# Minibinder variants against a putative zinc protease from Cytophagales

The target is a putative ATP-dependent zinc protease domain-containing protein from Cytophagales, possibly just one domain of it. All structures and binding outcomes here are computational predictions, and none comes from an assay.

Target sequence: MEIIGRNEFVDLPELGLFGLKAKIDTGAYRSAIHYHDLRIETINNVKTLIITLDLIGDQPVEKKFTDFKITKVKSSFGDKSKRYFIRTKMRIGDIEKMVDLSFSDRSDMRYPLLIGRKVLAKTFLVDVSAKYLHSQNSSD

Starting 68-residue binder: MSDEQIRASYEYFHARLPVESERAEFRAAYEAVMNAPPEDKRHYFYKFLMVKYDLADKELDRKERARQ

In silico complex, binder last:
């Protein structure tokens, strides 16, 4: 079991995203990345999820996914809504893991990435007094 | 992250920082990572990220206060 701080820098290499400021969110089951715009288009007869990321301090980028999945989630009012997710590699320091990553329309762009319990379970223990434990220069 | 990606991130945000002392601080962090020997590169990369995010938070705070 590895120790993780309440914040870490995280890479999503398959998405070409590196050094994302992440908040550990034990109140969330699934991890999420912040998006500005989300739409589905059919391109060459394939349903394509198109996400615009407008993360603080970075140039806006568009990402497209054809291998995405949908789940239904109950709101606090009992309503069901659709959530889209992908499976992708996540890297924290020297630790790599395939994770489910959903997309969140949150206004807090200061933390583009939230790490949920599904990533934490059986892998990380959270030290709430620490930040960026996996960003120190190790013997790499 | 490659040197090319670090440069692109730096150039984008540096151009959008209005405070001169912050521009200088960010440039210093950028030069430190670009000039770091390979064994120190990762260390300076994380310092560059910390500076970038700190300055981005300050700029967002200024914009929020100035507008409402």
């Amino acid at each position: 079991m590895e120790i993780i701080g309440r914040n870490e820098f995280v890479d999503l290499p398959e998405l070409g995203l590196f050094g994302l400021k992440a908040k550990i969110d034990t109140g969330a089951y699934r991890s999420a990345i912040h998006y500005h715009d989300l739409r589905i288009e059919t391109i060459n007869n394939v349903k394509t999820l198109i996400i615009t990321l407008d993360l603080i301090g970075d140039q806006p980028v568009e990402k497209k996914f054809t291998d995405f999945k949908i789940t239904k989630v109950k709101s606090s009012f009992g309503d069901k809504s659709k959530r889209y997710f992908i499976r992708t590699k996540m890297r924290i320091g020297d630790i790599e893991k395939m994770v489910d990553l959903s997309f969140s329309d949150r206004s807090d762009m200061r933390y583009p990435l939230l790490i949920g319990r599904k990533v934490l379970a059986k892998t990380f223990l959270v030290d709430v007094s620490a930040k960026y434990l996996h960003s120190q220069n190790s013997s790499d | 992250m490659s040197d090319e990606q670090i440069r692109a991130s730096y150039e984008y945000f540096h151009a959008r920082l209005p405070v001169e002392s912050e521009r200088a601080e960010f440039r210093a962090a950028y030069e430190a990572v670009m000039n770091a020997p390979p064994e120190d590169k990762r260390h300076y990369f994380y310092k560059f990220l910390m500076v970038k995010y700190d300055l981005a938070d300050k700029e967002l705070d200024r914009k929020e206060r100035a507008r409402q």

The target site combines strand residues Phe9, Leu20 and Lys21 with loops bearing Phe18 and Gly19, Ile56 to Pro60, Asp94, Arg110, and Tyr132 to Asn137. The binder lays helix 3 across it, while helix 1 reaches target Phe18 and the Gly57 loop. Each variant is compared with the parent sequence, meaning the best design so far.

## Leu49Phe

Binder Leu49, in helix 3, packs against target Phe9 and Gly19. Under this variant, predicted interaction with the target is disfavoured. The phenylalanine keeps Gly19 but loses Phe9, suggesting that a rigid ring fits here less well than leucine.

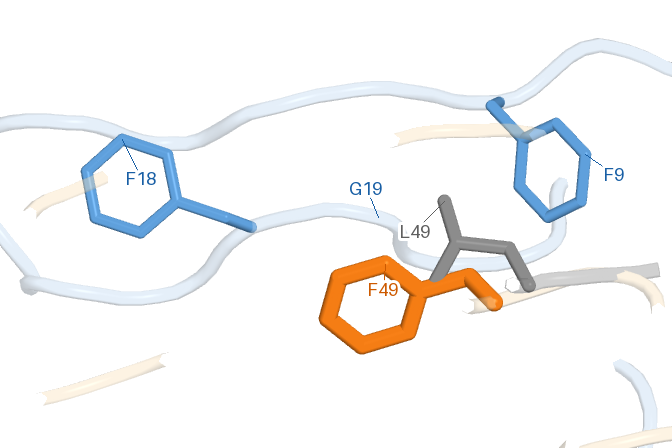
Leu49Phe near target Phe9, Phe18 and Gly19, with the old side chain gray, the new one orange and target residues blue. Dashes in these pictures mark polar contacts in a single prediction; the text counts only contacts that most of the models share.

## Met1Tyr

Binder Met1, in the N-terminal loop, rests on target Phe18. Note: Met1Tyr is expected to weaken the complex greatly. Tyrosine still reaches Phe18, but binder Tyr53 loses its contact with target Ile56 and its hydrogen bond to the target Lys21 backbone. The local contacts do not explain so large an effect.

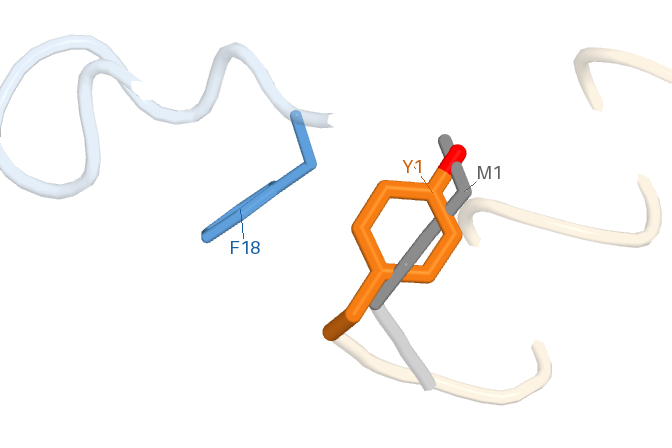
Met1Tyr beside target Phe18.

## Tyr46Leu/Asp57Glu

In helix 3, Tyr46 lies against target Phe9 and Ser135, and Asp57 forms salt bridges with target Lys21 and Arg110. Predicted binding resembles that of the parent sequence, which is retained. Leucine keeps both of tyrosine's partners, while glutamate pairs with Lys21 and only packs against Arg110. Preserving the packing and the negative charge may be enough.

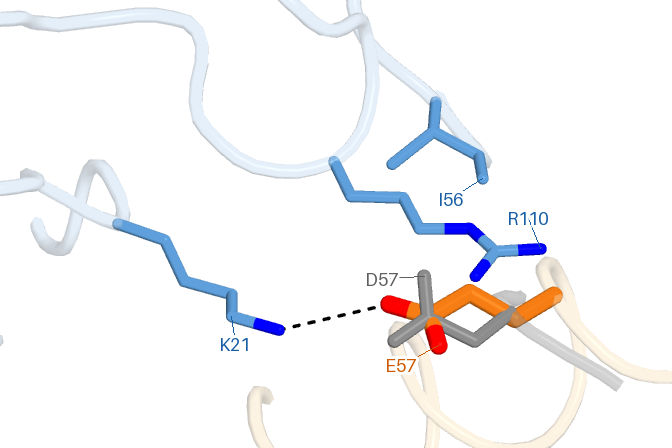
Asp57Glu with target Lys21, Ile56 and Arg110.

## Tyr12Gly/Leu49Phe

Tyr12, in helix 1, covers target Asp58, Gln59 and Pro60, while Leu49 meets target Phe9 and Gly19. Tyr12Gly/Leu49Phe: a far worse binder in the prediction. Glycine makes no lasting contact, and the phenylalanine trades Phe9 for target Phe18. Since Leu49Phe alone costs less, removing the tyrosine probably adds to the damage.

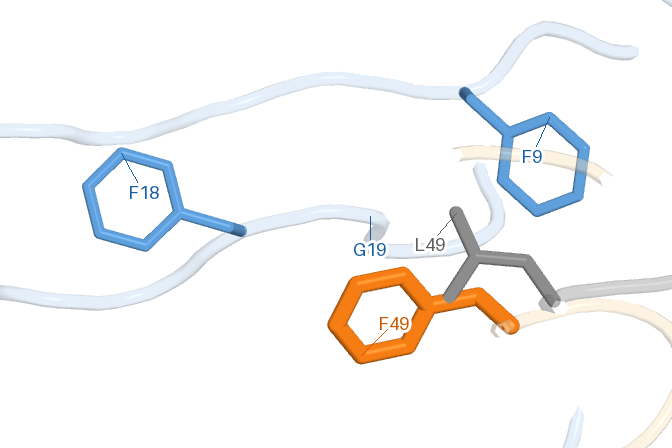
Leu49Phe with target Phe9, Phe18 and Gly19.

## Tyr53Thr

Tyr53, in helix 3, packs against target Phe9, Lys21 and Ile56 and hydrogen-bonds to the target backbone at Gly19 and Lys21. With Tyr53Thr, modelled interaction is disfavoured. Threonine still touches Phe9 and Lys21, but appears too short to reach Ile56 or the backbone.

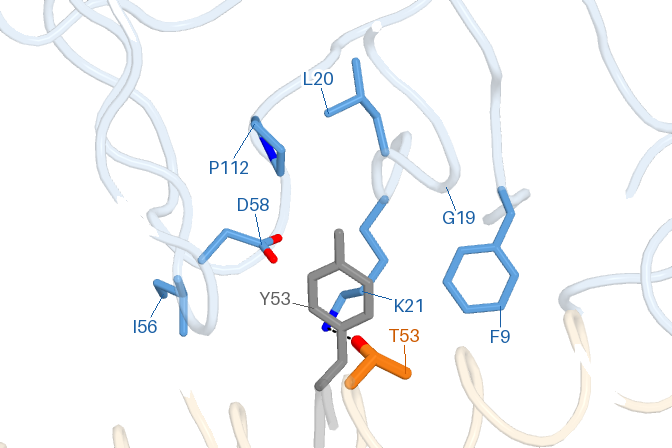
Tyr53Thr amid target Phe9, Gly19, Lys21 and Ile56.

## Gln5Glu

Gln5, in helix 1, packs against target Phe18. This mutation is expected to weaken the complex. Glutamate only grazes the ring, plausibly because a charged group favours water over an aromatic surface.

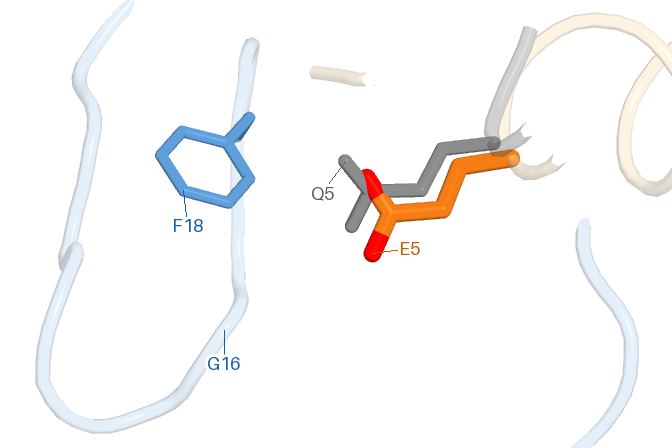
Gln5Glu near target Gly16 and Phe18.

## Met50Trp

Met50, in helix 3, contacts target Phe9 and Tyr132. Computed binding is about level with that of the parent sequence, which stays. Tryptophan keeps both aromatic partners, so there seems to be room for it. Binder Tyr53 and Asp57 lose their polar links to target Lys21, and binder Glu64 its salt bridge to target Arg110, so these links are apparently not indispensable.

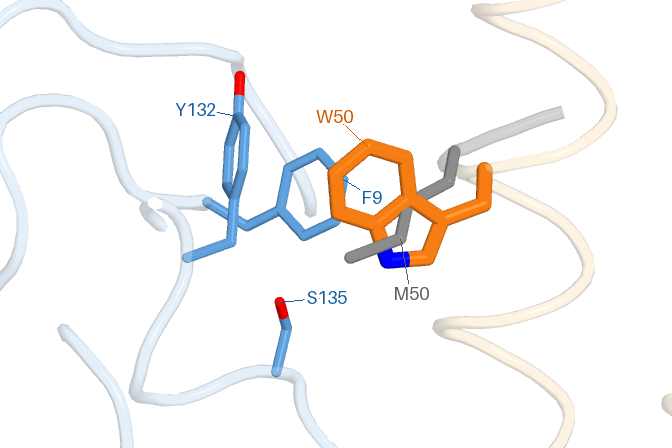
Met50Trp with target Phe9, Tyr132 and Ser135.

## Phe13Leu

Phe13, in helix 1, sits against target Gly57. Phe13Leu: a better predicted binder, and the new parent sequence. Leucine only brushes Gly57, but neighbouring binder Tyr12 now packs there. A somewhat smaller hydrophobic side chain may let the helix settle against this loop.

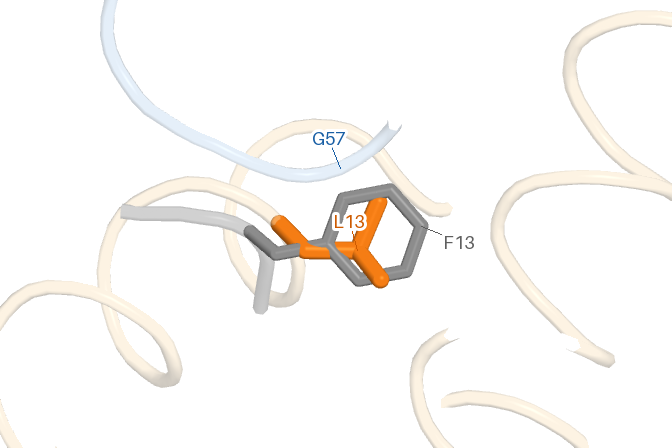
Phe13Leu beside target Gly57.

## Gln5Glu/Asp61Glu

In the current parent, Gln5 contacts target Phe18 and hydrogen-bonds to the target Gly16 backbone, while Asp61, in helix 3, pairs with target Arg110. Under this variant, predicted interaction is disfavoured. Binder Glu5 lacks the amide hydrogen-bond donor and scarcely meets either partner, and Glu61 holds no stable contact. Gln5Glu alone was already unfavourable, so the share of Asp61Glu is unclear.

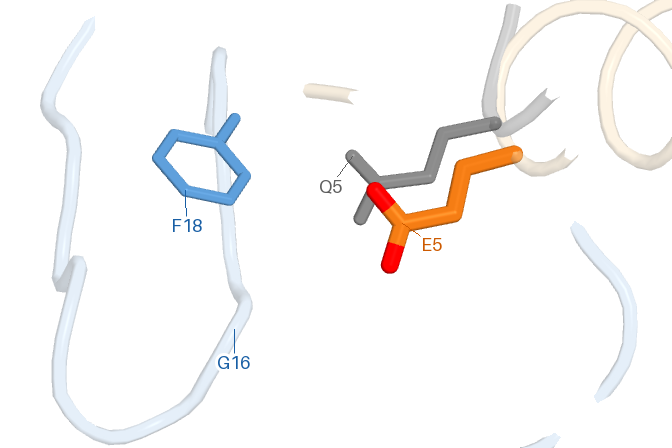
Gln5Glu with target Gly16 and Phe18.

## Leu49Tyr/Lys52Leu

Leu49 packs against target Phe9 and Gly19, and Lys52, a helical turn away, forms a salt bridge with target Asp58. Note: this pair is expected to weaken the complex severely. The tyrosine only skims the target, and the new leucine meets target Gly57 in place of the salt bridge. An ill-fitting ring and the lost charge may both contribute.

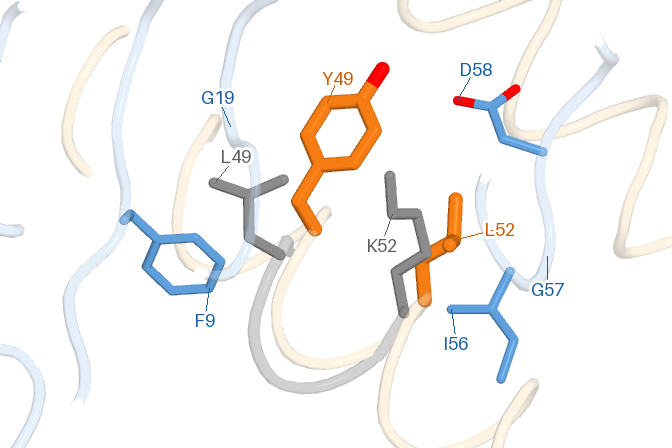
Leu49Tyr/Lys52Leu with target Phe9, Gly19, Gly57 and Asp58.

## Tyr12Phe/Tyr46Leu

Tyr12 spans target Gly57 to Pro60, and Tyr46 contacts target Phe9 and Ser135. Modelled binding trails that of the parent sequence. The phenylalanine no longer reaches Pro60, and the leucine keeps only Ser135. Tyr46Leu was tolerated alongside Asp57Glu, which points tentatively to the missing hydroxyl at position 12, though the backgrounds differ.

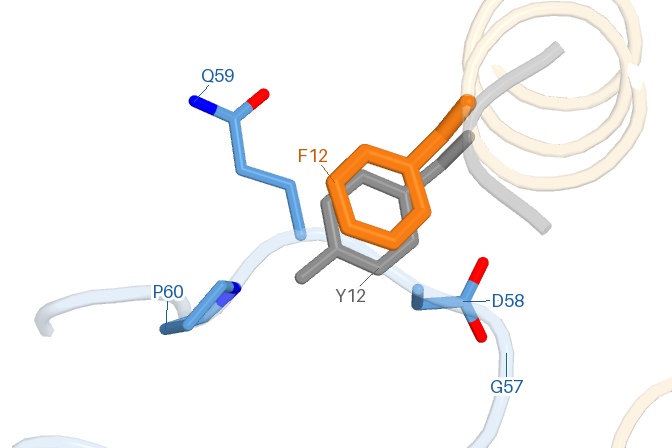
Tyr12Phe along target Gly57, Asp58, Gln59 and Pro60.

## Ser9Glu/Glu39Leu

Binder Ser9, in helix 1, hydrogen-bonds to target Asp58, while Glu39, in helix 3, just reaches target Ser139. Ser9Glu/Glu39Leu: a much worse predicted binder. The new glutamate puts a negative charge close to Asp58, and the leucine merely grazes target Ser138. Repulsion is a likely cause, although neither mutation is tested alone.

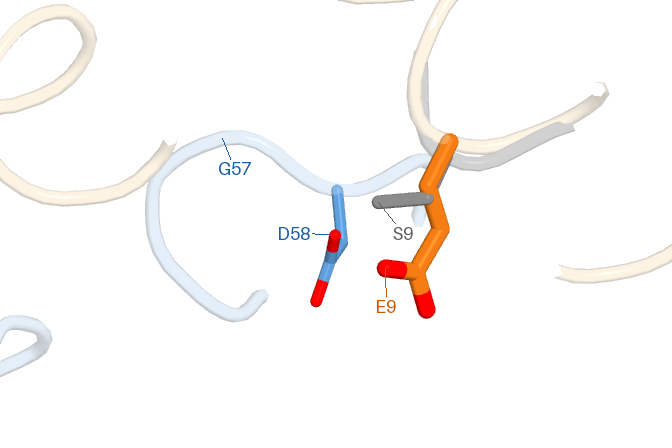
Ser9Glu near target Gly57 and Asp58.

## Tyr12Leu/Tyr53Glu

Tyr12 covers the target's Gly57 loop, and Tyr53 contacts target Phe9, Gly19, Lys21 and Ile56. With both replaced, predicted interaction is strongly disfavoured. The binder cannot be placed reliably, so no new contacts can be assigned. Losing both rings plausibly removes too much anchoring surface.

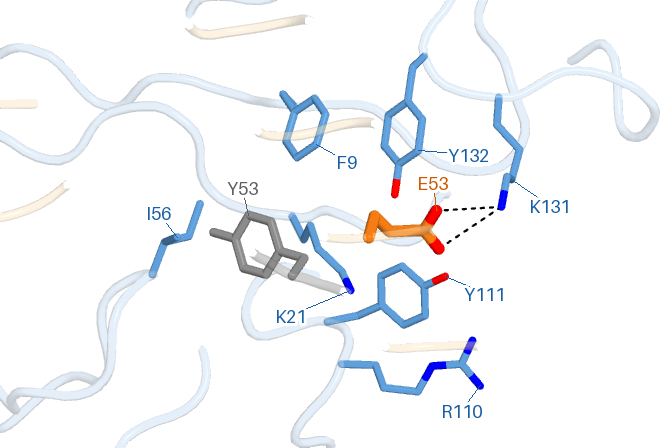
Tyr53Glu with target Phe9, Lys21, Ile56 and Arg110.

## Asp57Leu/Glu64Asp

Along helix 3, Asp57 pairs with target Lys21 and Arg110, and Glu64 with Arg110. These mutations are expected to weaken the complex. Leucine packs against target Ile56 and Arg110, the shorter aspartate finds no regular partner, and binder Asp61 also loses its salt bridge. Hydrophobic contact seems a poor substitute for charge pairing across this basic patch.

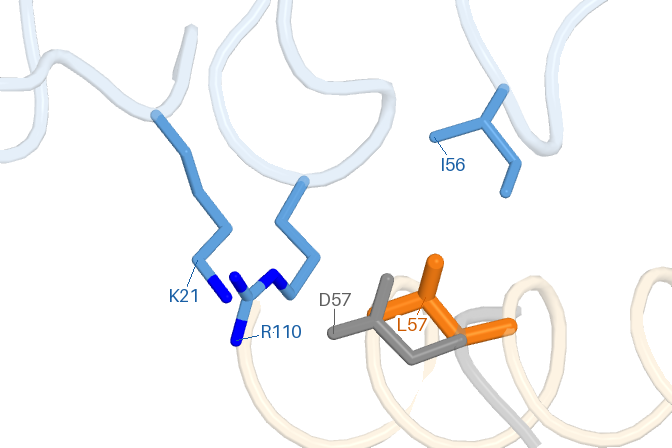
Asp57Leu with target Lys21, Ile56 and Arg110.

## Leu49Ile

Leu49 rests on target Phe9 and Gly19. Predicted binding by the Leu49Ile variant falls behind that of the parent sequence. Isoleucine keeps both partners, while binder Phe45 gains contact with target Phe18 and binder Gln5 loses it. Branching nearer the backbone may shift the fit, but the contacts give no clear explanation.

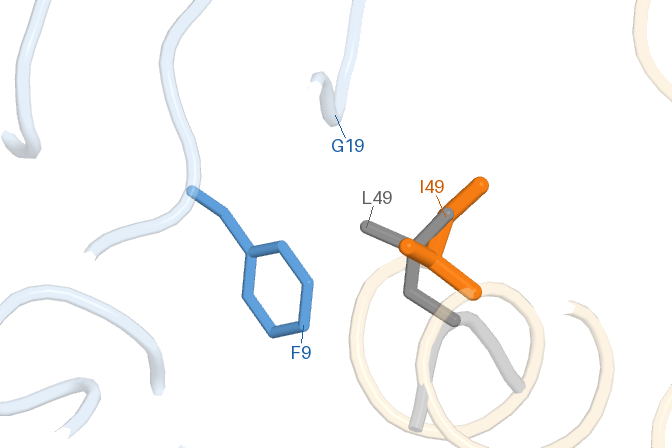
Leu49Ile against target Phe9 and Gly19.

## Tyr53Trp

Tyr53 sits among target Phe9, Lys21 and Ile56, bonding to the target backbone at Gly19 and Lys21. Tyr53Trp: a worse binder as modelled. Tryptophan adds contact with target Leu20 and Pro112 but keeps only the Gly19 hydrogen bond. Taken with Tyr53Thr, this suggests that tyrosine's size and hydroxyl suit the spot better than either a smaller or a larger side chain.

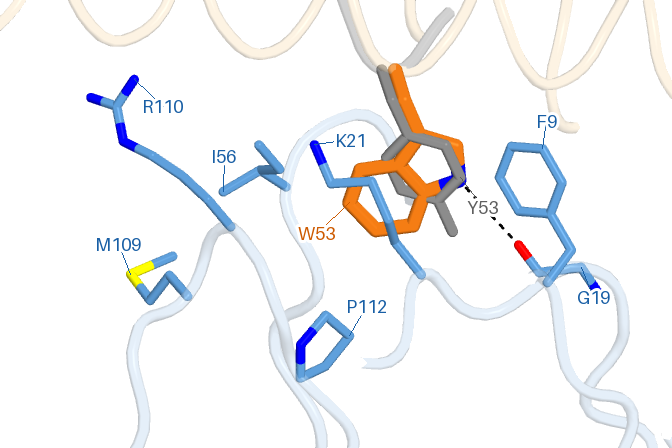
Tyr53Trp amid target Phe9, Gly19, Lys21, Ile56 and Pro112.

## Ser9Leu/Tyr46His

Binder Ser9 hydrogen-bonds to target Asp58, and Tyr46 packs against target Phe9 and Ser135. Under this variant, predicted interaction is favoured, and it becomes the parent sequence. Leucine lightly touches target Phe18 and Asp58. Histidine leaves Phe9 to pack against target Tyr132, Ser135 and Gln136, and hydrogen-bonds to Ser135. A compact polar ring may suit that loop, but the gain belongs to the pair.

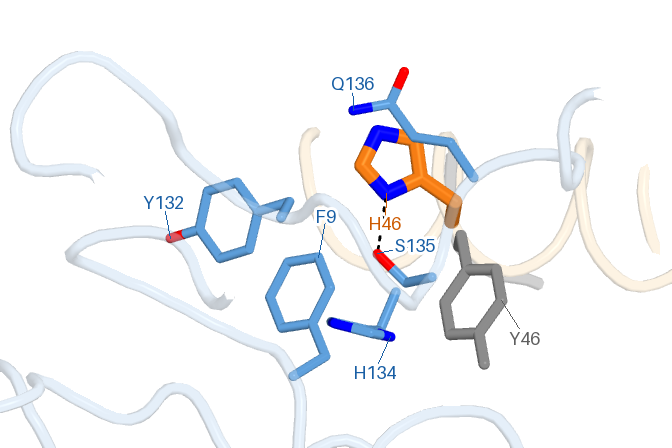
Tyr46His with target Phe9, Tyr132, Ser135 and Gln136.

## Arg42Ser

Arg42, in helix 3, forms a salt bridge with target Asp94 and hydrogen-bonds to the target His134 backbone. Note: Arg42Ser is expected to weaken the complex. Serine loses both links, and binder His46 returns to target Phe9, giving up Tyr132, Gln136 and its Ser135 hydrogen bond. The long arginine may help hold this end of the helix against the loop.

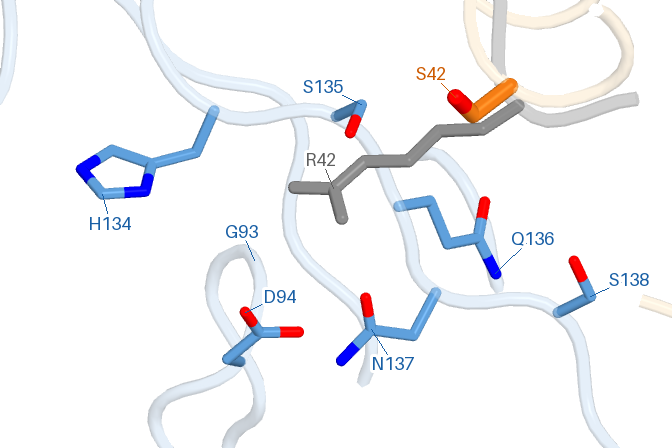
Arg42Ser near target Asp94, His134, Ser135 and Gln136.

## Leu13Ala

In the current parent, Leu13 packs against target Gly57. Computed binding by the Leu13Ala variant lags far behind that of the parent sequence. Alanine hardly reaches Gly57, and binder His46 loses target Tyr132 and Gln136. Position 13 seems to need intermediate bulk, with phenylalanine too large and alanine too small.

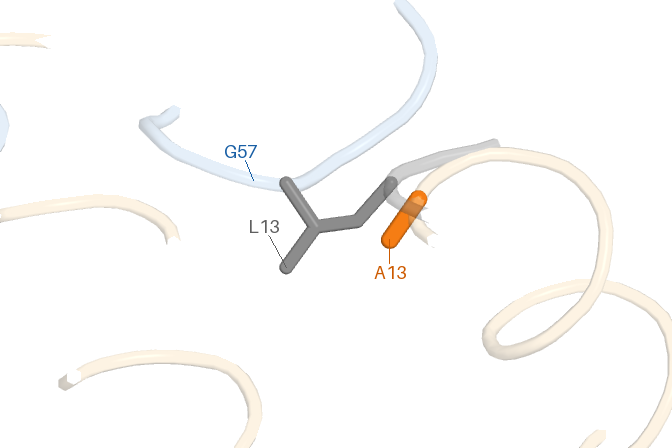
Leu13Ala beside target Gly57.

## What the target wants from a binder

The best design carries Ser9Leu/Phe13Leu/Tyr46His. It is predicted to bind far better than the starting design, with a confidently modelled interface.

Final sequence: MSDEQIRALYEYLHARLPVESERAEFRAAYEAVMNAPPEDKRHYFHKFLMVKYDLADKELDRKERARQ

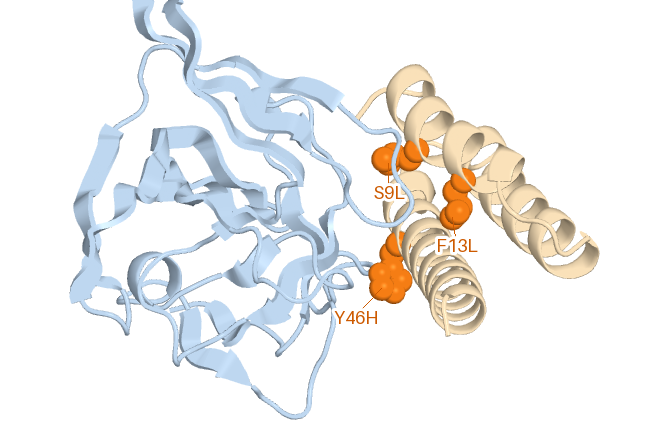
The final complex, with the target pale blue, the binder pale orange and side chains that differ from the start as orange spheres.

At the centre, the predictions favour binder Leu49 against target Phe9 and Gly19, and binder Tyr53 combining packing with backbone hydrogen bonds. Binder position 50 accepts methionine or tryptophan. Along the target's Gly57 loop, they favour binder Tyr12 and a medium-sized hydrophobic Leu13. Binder Met1 and a neutral Gln5 suit target Phe18.

Around this core, the predictions favour complementary charge: binder Arg42 for target Asp94, probably binder Lys52 for target Asp58, and acidic residues at binder positions 57, 61 and 64 for target Lys21 and Arg110. Binder His46, facing the target's Ser135 loop, is favoured in combination with Leu9.

They argue against rings or isoleucine at binder position 49, resizing Tyr53, stripping bulk from positions 12 or 13, tyrosine at position 1, and negative charge beside target Phe18 or, probably, Asp58.